Nanobody side chains at a mixed polar and aromatic site on NrdC

The site on NrdC sets aromatic and aliphatic side chains among amides, hydroxyls and charges, spread over strands, a helix and loops. A binder has to cover the greasy surfaces without leaving the polar groups beside them buried and unpaired. Here the binder is a nanobody of 118 residues. All structures are computer models, and every effect on binding is predicted from them rather than measured.

Target sequence: MSKSPGGTVIYTRTGCPYCTKIKEVYNMNGWTFTEYQLNVQYTRAQFKQEFGPNATFPQVVINGQKMGGCTETVKYLRESKLL

Starting nanobody: QVQLVEYGGGSVQAGGYLRLSCVASGSISSFNFMGWYRQAPGKERELVASILSDGGTYYADSVKGRFTISRDNAKNTVYLQMNSLKPEDTAVYYCAAHKGLALGKEYWGQGTQVTVSS

Here is the predicted structure of the unmutated complex.
Amino acid sequence: MSKSPGGTVIYTRTGCPYCTKIKEVYNMNGWTFTEYQLNVQYTRAQFKQEFGPNATFPQVVINGQKMGGCTETVKYLRESKLL
Amino acid sequence: QVQLVEYGGGSVQAGGYLRLSCVASGSISSFNFMGWYRQAPGKERELVASILSDGGTYYADSVKGRFTISRDNAKNTVYLQMNSLKPEDTAVYYCAAHKGLALGKEYWGQGTQVTVSS
């Protein structure tokens, strides 16, 4: 099992393929994460206030640092040699 | 430094009802999320019901139509009304709350036992 990237929160919505993709990356590596889903743990207004009015899903936060979406997070994980 | 304390747990027969309360030691008006989780022995903790700052609610499929979440900001209290209880509702019930999102804080109660006998 490879070393975990640390405490991760993934902000998702239903019907979101990139949300599924990043969760699969974590699951395949045995890494845990907290999932917050739109209208379950947060509102769209809160999402836009936190990540910007044009932010898309998913949004990934690792150790309190915003990574961006799926593509940006995978790039970070590779550059950190965790993938 | 907000503390959450659950009340109202206990033992009931199937088909009965209970009302859980989660009392916060400080104002709950700034929480974007308050919810009830439960954990049965040997199972993962699951979200049962939540209420958001805009008043939106969520219920797990297993409790829809039987459980109702509500809150009273003046009393800093969140309630879970549990009707038509089943033995599979037996669990420790935890109150949880969040302030903020990416850099927010999570608050948890110590839990209250609910036991439903057939």
């Amino acid at each position: 099992m490879s070393k975990s990237p640390g405490g991760t929160v993934i902000y998702t919505r239903t019907g979101c393929p990139y949300c599924t993709k990043i969760k699969e990356v974590y699951n395949m590596n045995g890494w845990t994460f907290t999932e917050y889903q739109l209208n379950v743990q947060y509102t769209r207004a809160q999402f836009k206030q936190e990540f910007g009015p044009n932010a898309t899903f998913p949004q990934v936060v690792i150790n309190g640092q915003k990574m961006g979406g799926c593509t940006e997070t995978v790039k970070y994980l590779r550059e950190s040699k965790l993938l | 430094q907000v503390q959450l304390v659950e009340y109202g747990g206990g033992s009931v027969q199937a088909g009965g009802y209970l009302r859980l309360s989660c009392v916060a030691s400080g104002s709950i008006s700034s929480f974007n999320f308050m919810g009830w989780y439960r954990q049965a022995p040997g199972k993962e903790r699951e979200l049962v019901a939540s209420i958001l700052s805009d008043g939106g609610t969520y219920y797990a499929d297993s409790v829809k139509g039987r459980f109702t979440i509500s809150r009273d900001n003046a009393k800093n209290t969140v309630y879970l009304q549990m009707n038509s209880l089943k033995p599979e509702d037996t669990a420790v019930y935890y109150c949880a709350a969040h302030k903020g999102l990416a850099l927010g804080k999570e608050y948890w109660g110590q839990g209250t036992q609910v036991t439903v006998s057939s």

Residues are numbered sequentially along each chain, not by an antibody scheme. Swapped residues always belong to the nanobody, and the partners they touch belong to the target. Each round is built on and compared with the current lead, initially the starting design.

Round 1 puts proline in place of Asn32 and valine in place of Phe33 in CDR1, and tyrosine in place of Leu103 in CDR3. The old residues touch, respectively, Gln46, the Val40 and Gln41 pair, and Gly64. Together the swaps are predicted to be harmful. The proline keeps Gln46, the valine shifts to Gln41 and Tyr42, and the tyrosine only grazes Glu50. The nanobody's Leu52 also loses Val40, Gln41 and Tyr42, which may explain the decline.

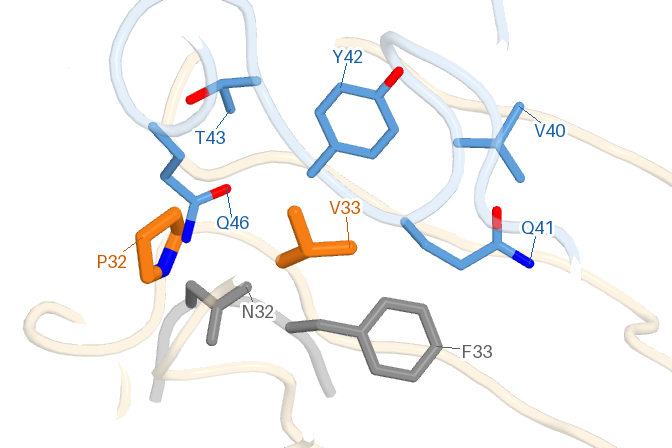
Valine in place of Phe33 and proline in place of Asn32 near target Val40 to Thr43 and Gln46, with old side chains gray, new ones orange and target residues blue. In every panel, a dashed line is a polar contact in that particular model; the discussion ignores those that don't recur across predictions.

Round 2 tries tryptophan in place of Leu52, the CDR2 residue lying along the target loop from Asn39 to Thr43. The prediction is that this is very harmful. No reliable binding arrangement emerges, perhaps because the indole is too large for the space leucine fills.

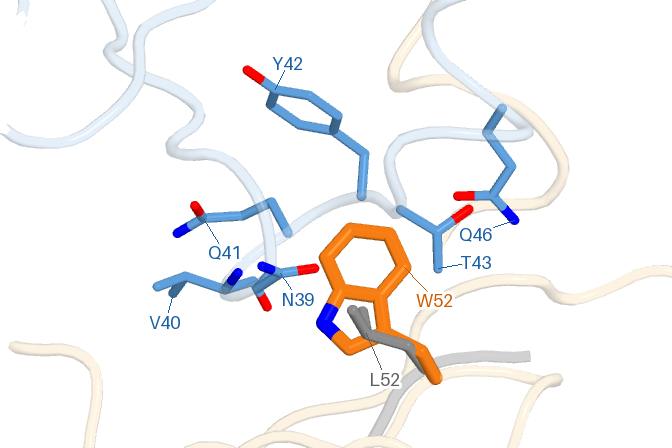
Tryptophan in place of Leu52, overlaid on the earlier design's pose, with target Asn39 to Thr43 and Gln46.

Round 3 combines leucine in place of Phe33, proline in place of Ser50 and isoleucine in place of Leu101. Phe33 touches Val40 and Gln41, and Ser50 in CDR2 hydrogen-bonds to the Val40 backbone. Leu101 in CDR3 bonds through its backbone to Tyr11 and rests against Tyr11, Tyr42, Gln46 and Glu50. This set is predicted to be very harmful, and the model cannot place the nanobody with confidence. Proline lacks serine's hydroxyl, though any of the swaps could be responsible.

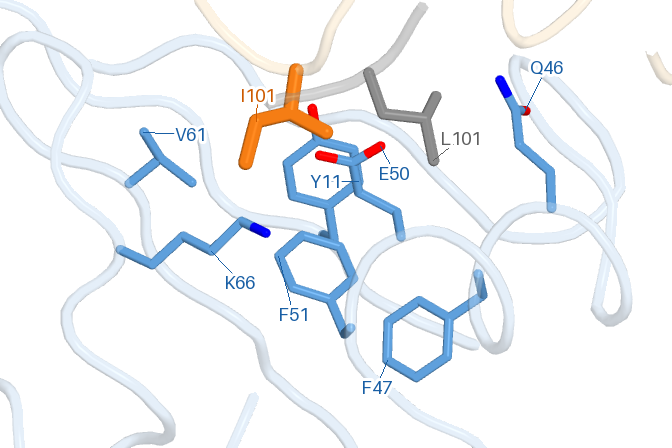
Isoleucine in place of Leu101, with target Tyr11, Gln46, Glu50 and Phe51.

In round 4, histidine in place of Leu52 changes the contact with the Asn39 to Thr43 loop. The swap is predicted to be harmful. Its pose is uncertain, but a flat, polar ring is plausibly a poor substitute for a branched hydrocarbon.

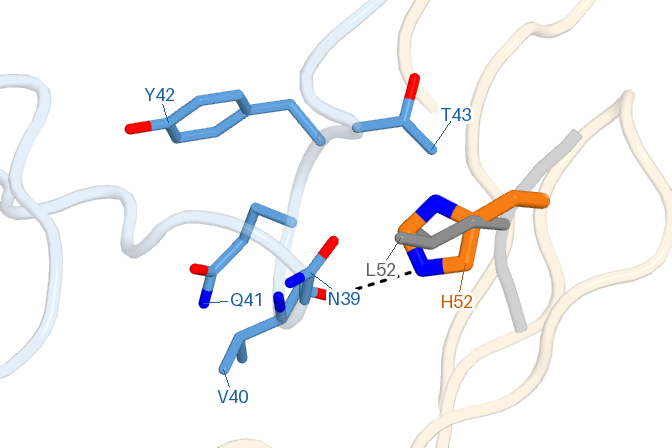
Histidine in place of Leu52, with target Asn39 to Thr43.

Round 5 has threonine in place of Leu103, whose only partner is Gly64. This is predicted to be harmless, with no real gain either, so the lead stays. Threonine leaves Gly64 and just brushes Glu50, suggesting that the original contact contributes little.

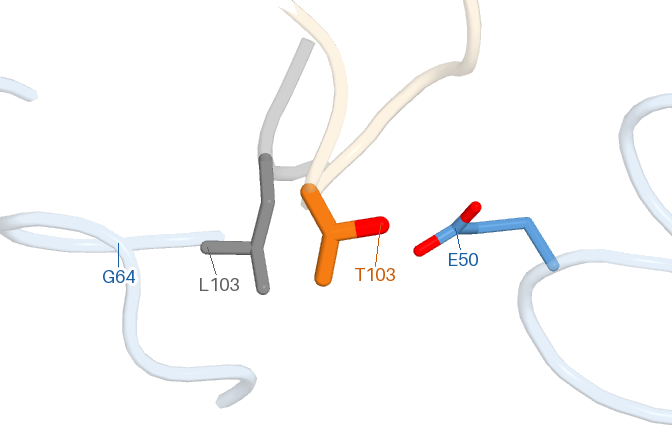
Threonine in place of Leu103, with target Glu50 and Gly64.

Round 6 sets methionine in place of Leu52, against the same Asn39 to Thr43 stretch. A harmful effect is predicted, and no dependable pose results. Methionine is hydrophobic but unbranched and flexible, so greasiness alone seems insufficient here.

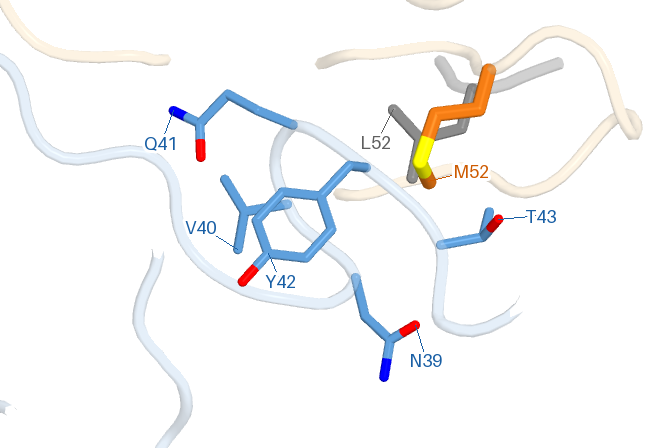
Methionine in place of Leu52, with target Asn39 to Thr43.

Round 7 brings phenylalanine in place of Leu52, glycine in place of Ala102 and serine in place of Glu106. Leu52 covers its target loop. In CDR3, Ala102 makes a backbone hydrogen bond to Tyr11 and touches Glu50, Phe51 and Lys66, while Glu106 bonds to Tyr36. The combination is predicted to be harmful. With the docking unresolved, the added ring, missing methyl and lost carboxylate all remain possible causes.

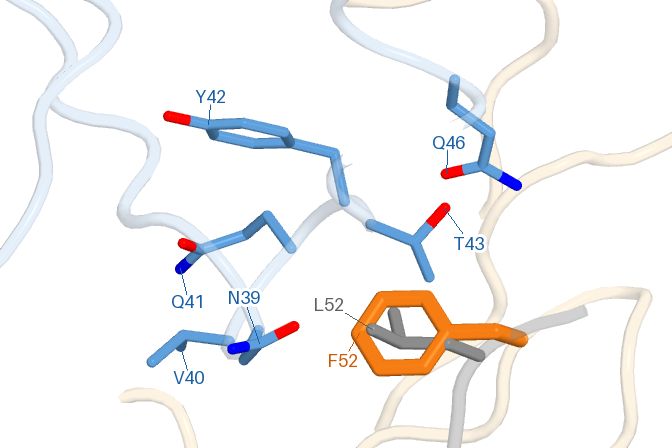
Phenylalanine in place of Leu52, with target Asn39 to Thr43 and Gln46.

Round 8 tests tyrosine in place of Ser50, which bonds to the Val40 backbone. On its own, this swap is predicted to be very harmful. No convincing complex forms in the model. Tyrosine has a hydroxyl too, but its ring probably carries that group too far out and crowds the loop.

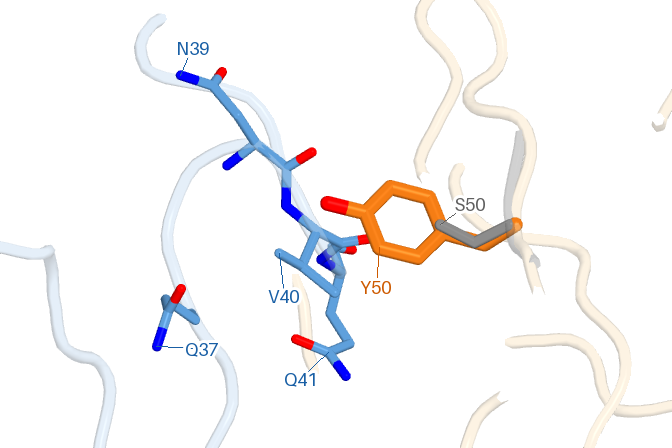
Tyrosine in place of Ser50, overlaid on the earlier design's pose, with target Gln37, Asn39, Val40 and Gln41.

Round 9 uses methionine in place of Leu52, glycine in place of Ser53 and alanine in place of Glu106. Leu52 lines the Asn39 to Thr43 loop, Ser53 hydrogen-bonds to Gln46 on the helix, and Glu106 bonds to Tyr36. These swaps are predicted to be very harmful, and the pose is again unsettled. The drop exceeds that with methionine alone, suggesting that one or both polar side chains matter.

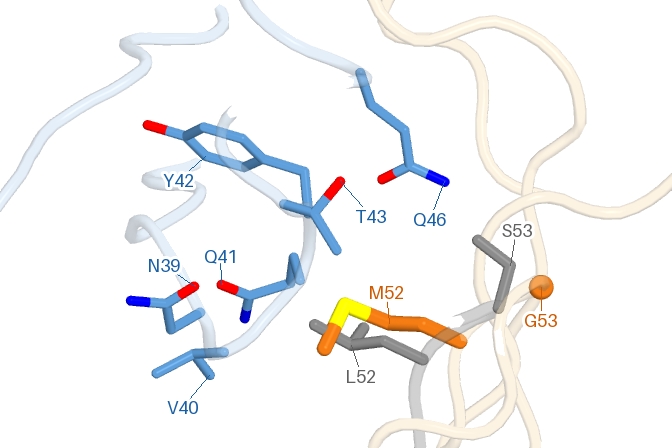
Methionine in place of Leu52 and glycine in place of Ser53, with target Asn39 to Thr43 and Gln46.

Round 10 introduces valine in place of Ser50, tyrosine in place of Leu101 and arginine in place of Ala102. The serine bonds to Val40, while the other two bond to Tyr11 and pack around Glu50. The trio is predicted to be very harmful. No trustworthy structure shows why, though it both removes a hydroxyl and adds considerable bulk to CDR3.

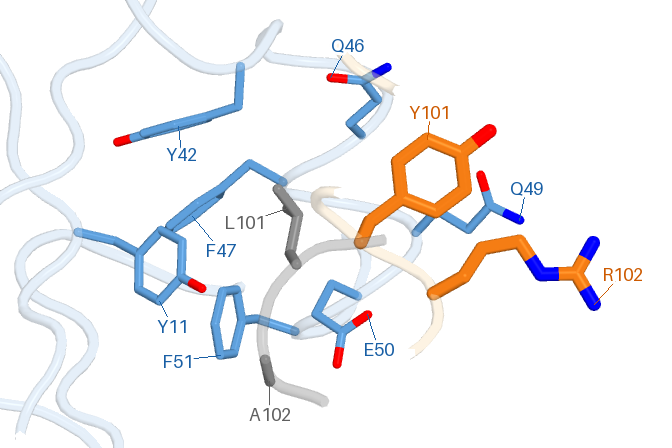
Tyrosine in place of Leu101 and arginine in place of Ala102, overlaid on the earlier design's pose, with target Tyr11, Tyr42, Gln46, Glu50 and Phe51.

Round 11 places tyrosine in place of Leu52, beside Asn39 to Thr43. It is predicted to be very harmful and yields no credible pose. As with tryptophan, a large rigid ring probably fits poorly against this loop.

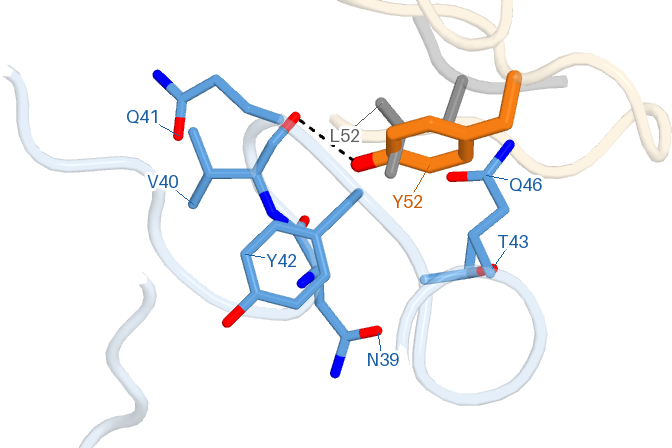
Tyrosine in place of Leu52, with target Asn39 to Thr43 and Gln46.

Round 12 joins tyrosine in place of Phe33, threonine in place of Ser50 and methionine in place of Leu101. Phe33 touches Val40 and Gln41, Ser50 bonds to Val40, and Leu101 sits among Tyr11, Tyr42, Gln46 and Glu50. The set is predicted to be helpful, and all three swaps enter the current lead. Threonine keeps the hydrogen bond and adds packing on Val40, which the nanobody's Tyr33 and Leu52 no longer touch. Tyr33 retains Gln41, and methionine preserves leucine's contacts. The gain may come from fine adjustments of fit, but no single swap can be credited.

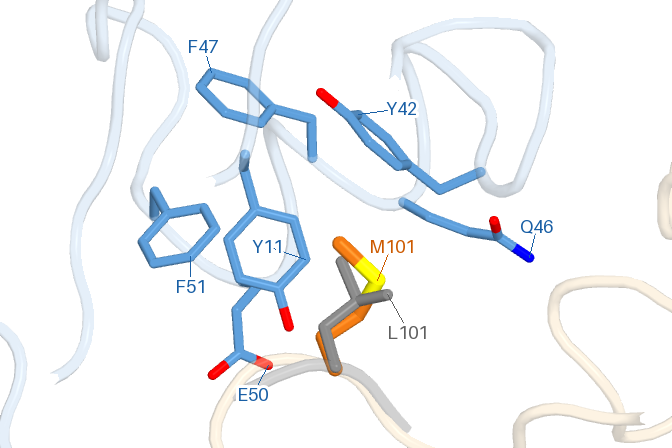
Methionine in place of Leu101, with target Tyr11, Tyr42, Gln46 and Glu50.

Round 13 alters CDR2 with valine in place of Leu52, glutamine in place of Ser53 and leucine in place of Tyr58. Leu52 now touches Asn39 and Gln41 to Thr43, Ser53 bonds to Gln46, and Tyr58 leans on Val40. The predicted effect is very harmful. Valine loses Asn39, and leucine keeps Val40. Glutamine both bonds to and presses against Gln46, which the nanobody's Asn32 no longer reaches. These modest changes do not readily explain so large a decline.

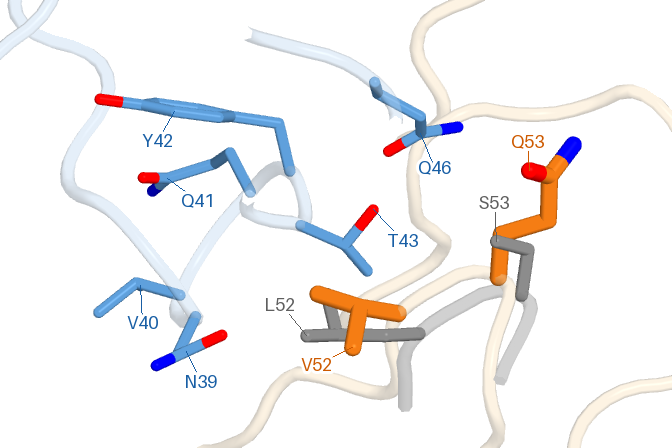
Valine in place of Leu52 and glutamine in place of Ser53, with target Asn39 to Thr43 and Gln46.

Round 14 takes histidine in place of Asp54, asparagine in place of Ala102 and leucine in place of Glu106. Asp54 in CDR2 touches Thr43, and Glu106 bonds to Tyr36. In this lead, Ala102 makes backbone bonds to Tyr11 and Glu50 and nestles among Glu50, Phe51, Val61 and Lys66. The group is predicted to be very harmful, leaving the placement in doubt. Crowding at position 102 or loss of the Tyr36 bond could contribute.

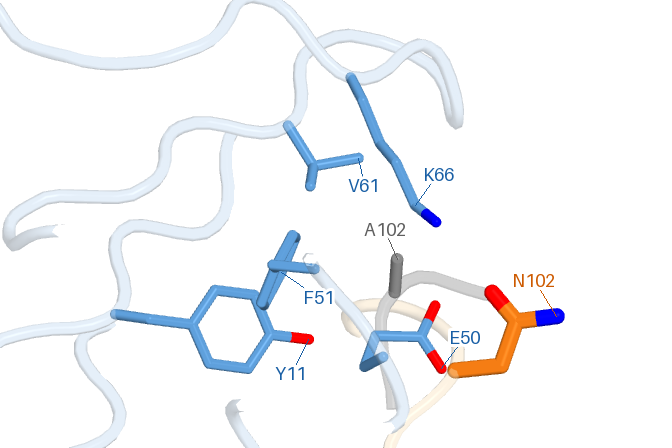
Asparagine in place of Ala102, with target Tyr11, Glu50, Phe51, Val61 and Lys66.

Round 15 puts arginine in place of His98, a CDR3 residue that in the current lead rests on Tyr36 without a hydrogen bond. The swap is predicted to be helpful and is carried forward. Arginine keeps that packing and hydrogen-bonds to both Tyr11 and Tyr36. Its long reach and multiple donor groups probably let it bridge the tyrosines on these strands.

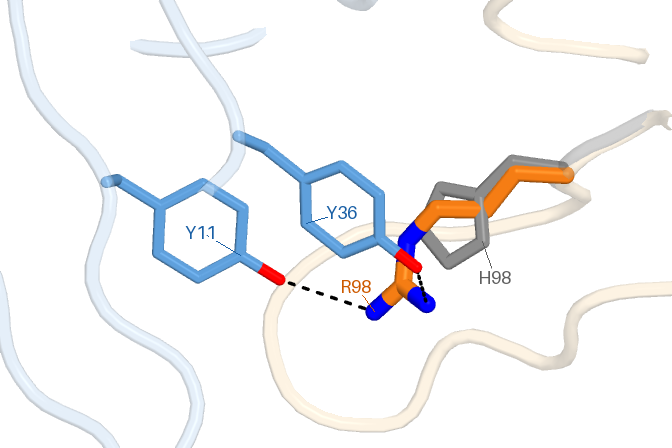
Arginine in place of His98, with target Tyr11 and Tyr36.

Round 16 tries glutamate in place of Ala102, which contacts Glu50, Phe51 and Lys66. Prediction marks this as very harmful. Glutamate loses those partners and only skims Tyr11, while the nanobody's Leu103 moves from Gly64 to Gly7 and Val9. A larger, negative side chain beside the target's Glu50 probably pushes CDR3 out of position.

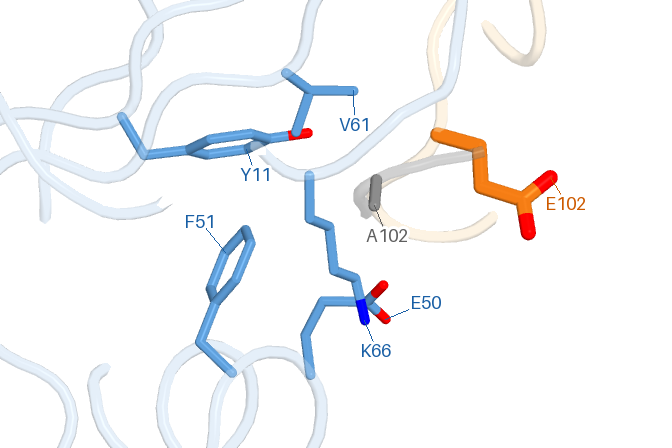
Glutamate in place of Ala102, with target Tyr11, Glu50, Phe51, Val61 and Lys66.

Round 17 combines valine in place of Thr50, proline in place of Ser53 and tyrosine in place of Arg98. The old residues hydrogen-bond to Val40, to Gln46, and to Tyr11 and Tyr36, respectively. Replacing them is predicted to be very harmful. No pose is well supported, and disrupting these polar links together is a likely reason.

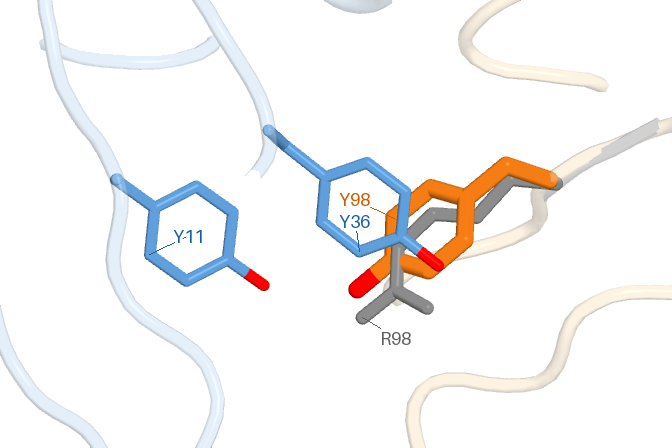
Tyrosine in place of Arg98, overlaid on the earlier design's pose, with target Tyr11 and Tyr36.

The best design is the round 15 lead, carrying Tyr33, Thr50, Arg98 and Met101. It is predicted to bind far better than the start, although its modelled interface is only moderately confident. Its framework Tyr37 also hydrogen-bonds to the target's Gln41.

Final nanobody: QVQLVEYGGGSVQAGGYLRLSCVASGSISSFNYMGWYRQAPGKERELVATILSDGGTYYADSVKGRFTISRDNAKNTVYLQMNSLKPEDTAVYYCAARKGMALGKEYWGQGTQVTVSS

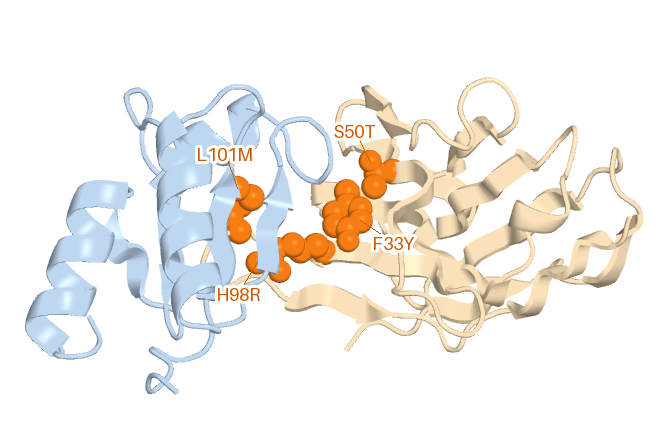
The final complex, with the target pale blue, the nanobody pale orange and side chains that differ from the start as orange spheres.

Along the target's Asn39 to Thr43 loop, the predictions favor leucine at nanobody position 52 and a small hydroxyl side chain at 50 for the Val40 backbone. They also favor keeping Ser53 for Gln46 and an aromatic residue at 33 for Gln41, though neither is tested alone. At the target's Tyr11 and Tyr36, they favor a long hydrogen-bond donor, arginine, at nanobody position 98, with Glu106 retained. Around the target's helix, they favor methionine or leucine at 101 and a small alanine at 102, while 103 tolerates threonine. They argue against rings or methionine at 52, a bulky ring at 50, and a negative charge at 102.